# Minibinder variants against a Panagrolaimus Sushi domain-containing protein

The target was a Sushi domain-containing protein from Panagrolaimus, possibly a single domain of it.

Target sequence: MPEMLTDNNPCLQAPSRPIEGELQFSTMSTTGPWSAGTTAQLICKLPYISQGETKSICINGMFSPLGQCILPEPPITGESNQAIIMPQENNPMIQQ

Starting binder sequence: SEARRRFLRELYEELERLAADFSPEERRRFFRNLLAAARVFFELRPPFPSEEAAEEALFRYLRRRARSDPEAMRAQMRRAARQ

This is the structural model for those sequences.
Amino acid sequence: MPEMLTDNNPCLQAPSRPIEGELQFSTMSTTGPWSAGTTAQLICKLPYISQGETKSICINGMFSPLGQCILPEPPITGESNQAIIMPQENNPMIQQ
Amino acid sequence: SEARRRFLRELYEELERLAADFSPEERRRFFRNLLAAARVFFELRPPFPSEEAAEEALFRYLRRRARSDPEAMRAQMRRAARQ
């Protein structure tokens, strides 16, 4: 009997939340249970920015996975070295 | 420098468009908290040569986010206005 495959069970647990983020549910309730179809949106605290999925939907008792809140990688990470100095001598390295 | 001032002006204009439906108070709080976030970014991610460098790096990333996913950027801006 393949009954539970089509059930829209409520979710009893929120999706995993990154430490630097918060979840905003379409029901506006921060505590469960959440009905099937409820969405949870990941909102990162500045200066953190989301990477990956920012919306999760409760389906069959489970919220789909959310991404992470990351600190953006500034241009200094464009290369593996310590790009502390402005890249390439071509940038008119304007010494002030 | 002139280039830096132009970049910041253009970025602020783009963010103000995303915040067009904010109240004047929400808009002021957002921009104040954005500058505070830039300082936090500087402190969390050394070694930037200056707070201005960290601010520019964060703002470049935010501009990219605003263009690629404006809905997500706007939601984050509203969150920041309430911090």

Nothing here was measured: the structures were predicted, and every binding outcome was inferred from them.

## Helix 3 and the loop before it

The first design, Y61R in binder helix 3, was predicted to bind more tightly than the start and became the template for further changes. Tyr61 had rested against target Ile49 and Pro72, whereas the arginine met only Pro72 in a shifted pose. These contacts did not explain the gain.

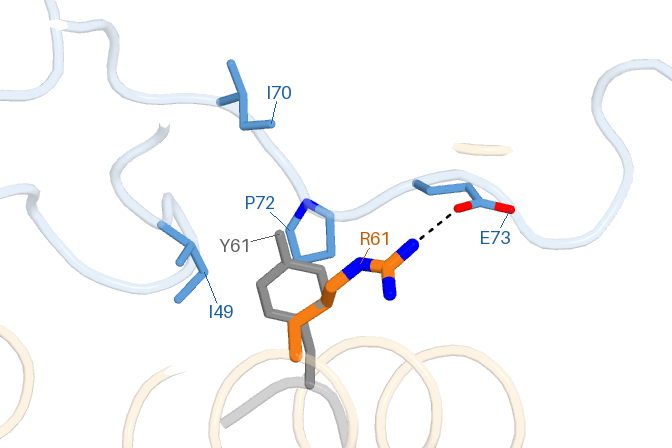
Y61R beside target Ile49, Ile70, Pro72 and Glu73, with the old side chain gray, the new one orange and target residues blue. Throughout, dashed lines are the polar contacts of just the one model drawn; some don't hold up in repeat predictions, and the text doesn't count them.

With P46F, in the preceding loop, predicted binding was far weaker than the template's. Binder Pro46 had made no steady target contact, yet the variant could not be placed reliably. Proline restricts the backbone, so it may have held the loop in a useful shape.

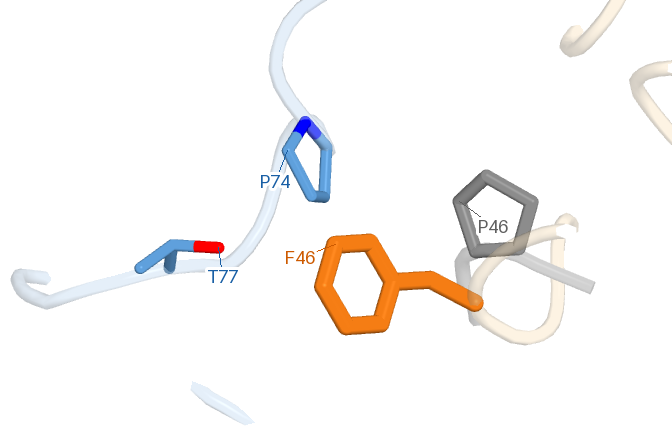
P46F laid onto the template's pose, near target Pro74 and Thr77.

## Helix 4 and the target backbone

Q76N, in helix 4, was predicted to bind far more weakly. Binder Gln76 had hydrogen-bonded to the backbone of target Cys44 and Tyr48 while lying against Cys44 and Leu46. The asparagine design had no dependable pose, perhaps because its amide, on a side chain one carbon shorter, could not reach those partners.

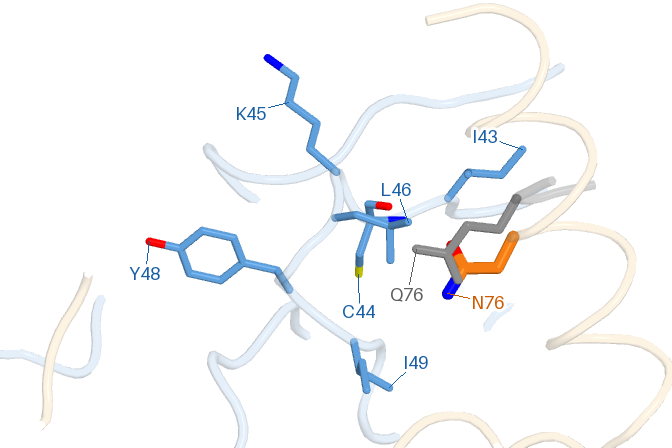
Q76N with target Ile43, Cys44, Lys45, Leu46, Tyr48 and Ile49.

Q76W also weakened predicted binding greatly, so the template kept its glutamine. No convincing complex emerged. Tryptophan's bulky ring probably could neither fit the same space nor replace an amide that both donates and accepts hydrogen bonds.

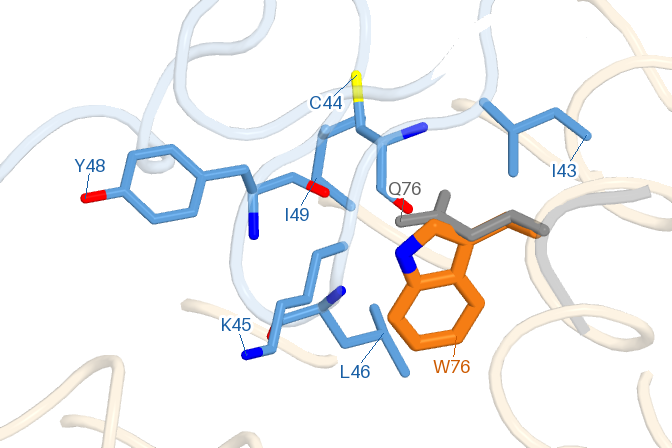
Q76W laid onto the template's pose, with target Ile43, Cys44, Lys45, Leu46, Tyr48 and Ile49.

## Helix 2 beside target Leu46

The F30G design was predicted to bind much more weakly than the template. Binder Phe30 had only grazed target Leu46, but with glycine there the binder's placement became uncertain. Removing a large side chain and loosening helix 2 may have damaged the binder's own fold.

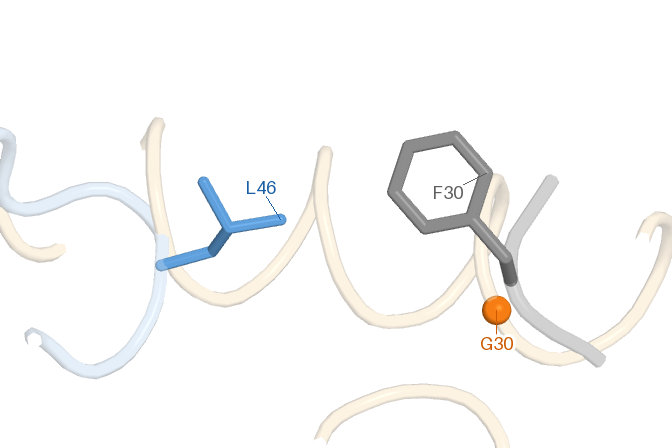
F30G laid onto the template's pose, beside target Leu46.

Further along that helix, A37M brought a large drop in predicted binding and was likewise set aside. Binder Ala37 had sat against target Leu46, and the methionine variant found no reliable pose. The helix probably approached too closely here to admit a long side chain.

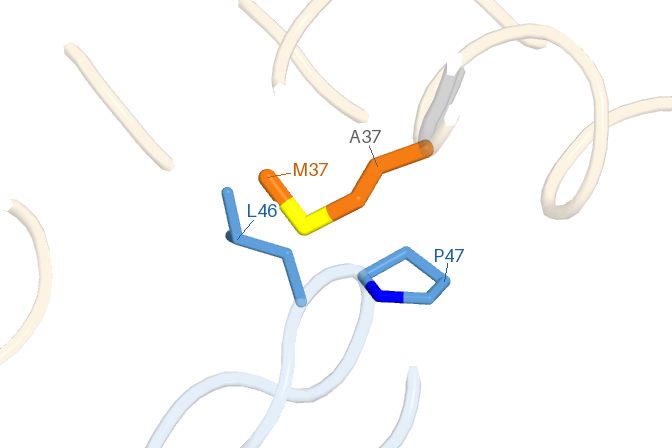
A37M laid onto the template's pose, beside target Leu46 and Pro47.

## Along the target's proline-rich stretch

P47W, in the binder loop after helix 2, left predicted binding about the same and was not kept. The proline had touched target Ile76, while the tryptophan leaned on Pro74. As the pose shifted, binder Phe48 lost target Pro75, suggesting an exchange of contacts with no net benefit.

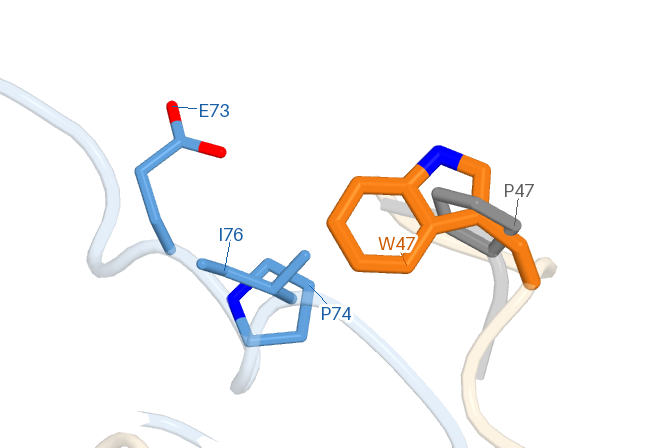
P47W with target Glu73, Pro74 and Ile76.

In helix 2, F41Y was predicted to bind about as tightly as the template, which stayed in place. Both rings contacted target Pro47, Leu71 and Pro72, and the tyrosine added a hydrogen bond to the Pro72 backbone. In the shifted pose, target Leu46 gained binder Leu62 and lost Ala80. The new bond may only have repaid the cost of taking the hydroxyl out of water.

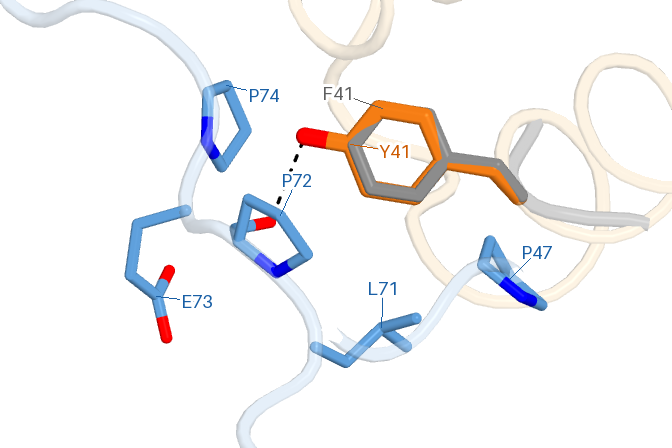
F41Y with target Pro47, Leu71, Pro72, Glu73 and Pro74, the old binder laid onto the new pose.

## Helix 4 and the binder's tail

A75R, in helix 4, was predicted to bind far more weakly. Binder Ala75 had nestled against target Ile43, whereas the arginine contacted and hydrogen-bonded to Gln41 in a shifted pose. That polar contact apparently could not replace the close nonpolar fit of a small side chain.

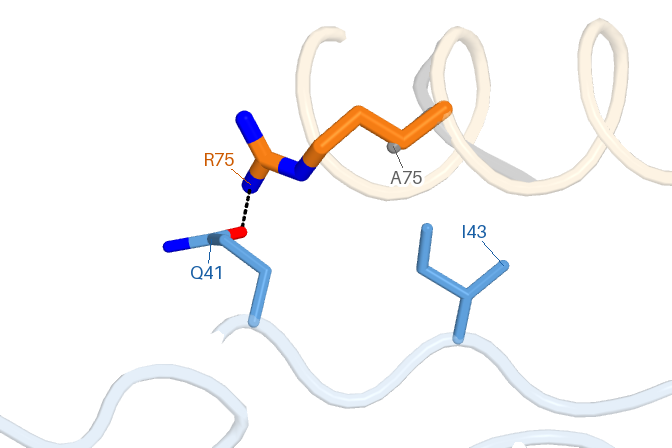
A75R beside target Gln41 and Ile43.

At the binder's last residue, Q83K made little difference to predicted binding and was not carried forward. The glutamine had only brushed target Leu46, and the lysine had no steady partner, as might be expected of a peripheral position. The pose shifted and brought binder Leu62 against Leu46, without evident benefit.

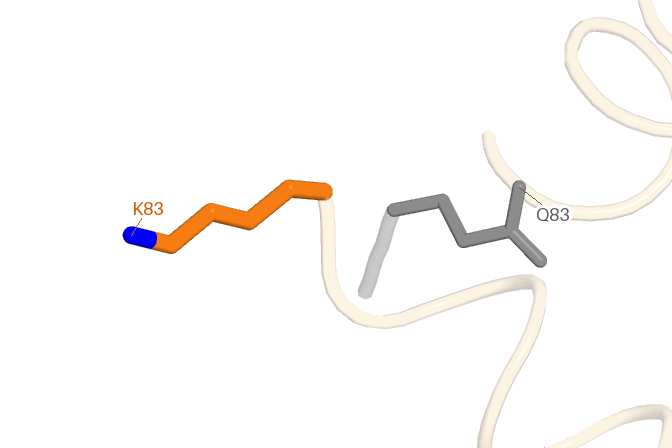
Q83K, the old binder laid onto the new pose, with no target residue near enough to draw.

## The faces of helices 2 and 3

The F41L design was predicted to bind more tightly, and this helix 2 change joined Y61R in the template. Leucine kept the phenylalanine's contacts with target Pro47, Leu71 and Pro72. With a shift in pose, binder Phe48 reached target Glu73, and binder Arg65 hydrogen-bonded to the backbone of target Gly52. Since tyrosine had been neutral here, a smaller nonpolar side chain may have let the surfaces settle together better than either ring did.

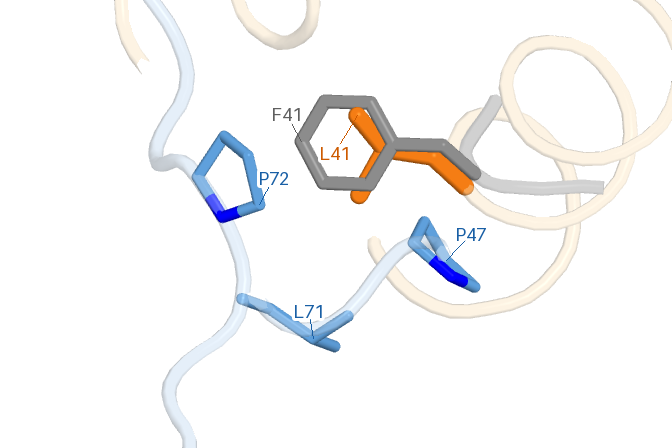
F41L with target Pro47, Leu71 and Pro72, the old binder laid onto the new pose.

Against this new template, E56L in helix 3 left predicted binding essentially unchanged and was dropped. Binder Glu56 had lacked a steady contact, while the leucine met target Ile84 in a shifted pose. That contact lay outside the main site and seemed to add little.

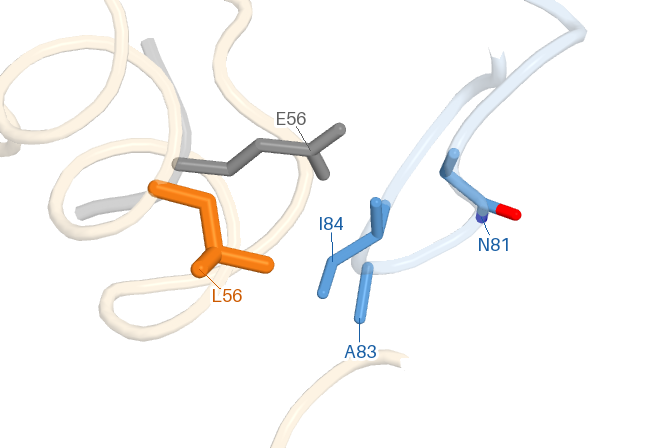
E56L near target Asn81, Ala83 and Ile84.

## Around the target segment from Ile43 to Ser50

Q76M, in helix 4, was predicted to bind more weakly. Methionine lay against target Ile43 and Leu46 but gave up glutamine's hydrogen bonds to the Cys44 and Tyr48 backbone. The pose shifted, separating binder Arg65 from target Ser50 and Gly52, and binder Ala72 from target Thr54. Together, the three replacements suggested that this position needed both glutamine's reach and its amide.

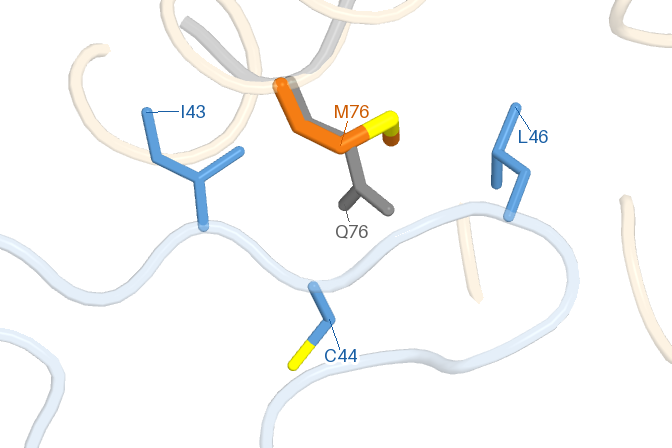
Q76M with target Ile43, Cys44 and Leu46, the old binder laid onto the new pose.

Weaker binding was also predicted for L58G in helix 3. Binder Leu58 had covered target Pro47, Ile49 and Pro72, whereas the glycine only skimmed Ile43 and Leu46 in a different pose. The change probably removed a hydrophobic anchor and may also have loosened the helix.

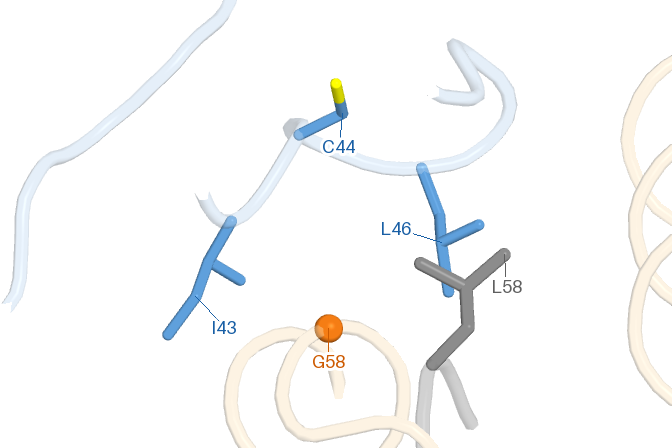
L58G with target Ile43, Cys44 and Leu46, the old binder laid onto the new pose.

With R79Y in helix 4, the design was predicted to bind more tightly and became the template. Binder Arg79 had contacted target Glu22 and Ile43, forming a salt bridge with Glu22. Tyrosine kept both neighbours without the bridge, and the shifted pose cost binder Arg65 its bond to target Gly52. The ring may have covered nonpolar Ile43 well enough to outweigh those losses.

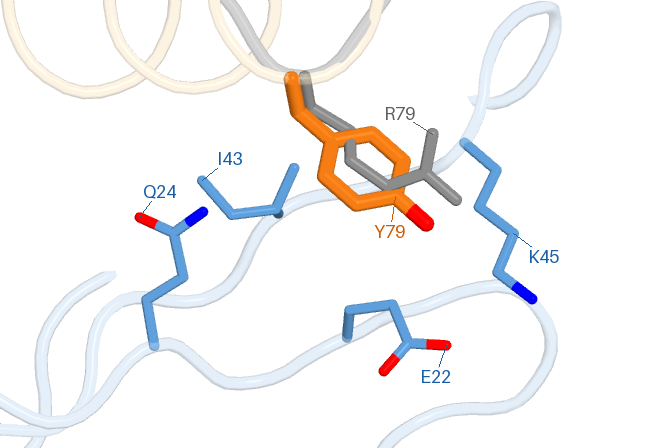
R79Y with target Glu22, Gln24, Ile43 and Lys45, the old binder laid onto the new pose.

R65L, in helix 3, was predicted to bind about as tightly as that template and was not adopted. Binder Arg65 had lain against target Ile49 and Ser50, hydrogen-bonding to the serine's backbone and side chain, while leucine scarcely reached either residue. Elsewhere, binder Tyr79 gained target Lys45 and binder Gln76 lost target Leu46. The bonds to Ser50 therefore appeared dispensable.

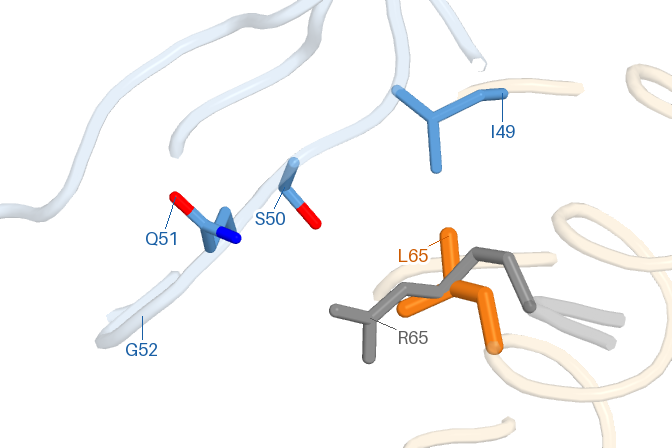
R65L beside target Ile49, Ser50, Gln51 and Gly52.

## The whole interface

The best design combined Y61R, F41L and R79Y, and was predicted to bind far more tightly than the start.

Final binder sequence: SEARRRFLRELYEELERLAADFSPEERRRFFRNLLAAARVLFELRPPFPSEEAAEEALFRRLRRRARSDPEAMRAQMRYAARQ

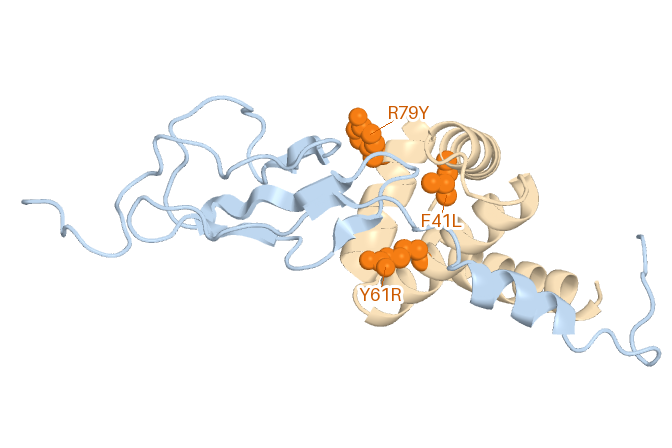
The final complex, with the target pale blue, the binder pale orange and side chains that differ from the start as orange spheres.

The predictions favored nonpolar cover over target Pro47, Ile49, Leu71 and Pro72, supplied largely by binder Leu41 and Leu58, with leucine preferred to either ring tried at position 41. Binder Val40, Leu44 and Leu62 also met this patch, and Phe48 lay along target Glu73 to Pro75, though none of these was varied. The clearest polar requirement was binder Gln76, bonded to the backbone of target Cys44 and Tyr48. Elsewhere on the binder, the predictions favored small alanines at 37 and 75, tyrosine at 79 against target Glu22 and Ile43, and arginine over tyrosine at 61.

They argued against replacing binder Gln76, placing long side chains at 37 or 75, introducing glycine at 30 or 58, and exchanging Pro46 for phenylalanine. Added hydrogen bonds and peripheral contacts did not by themselves bring tighter predicted binding.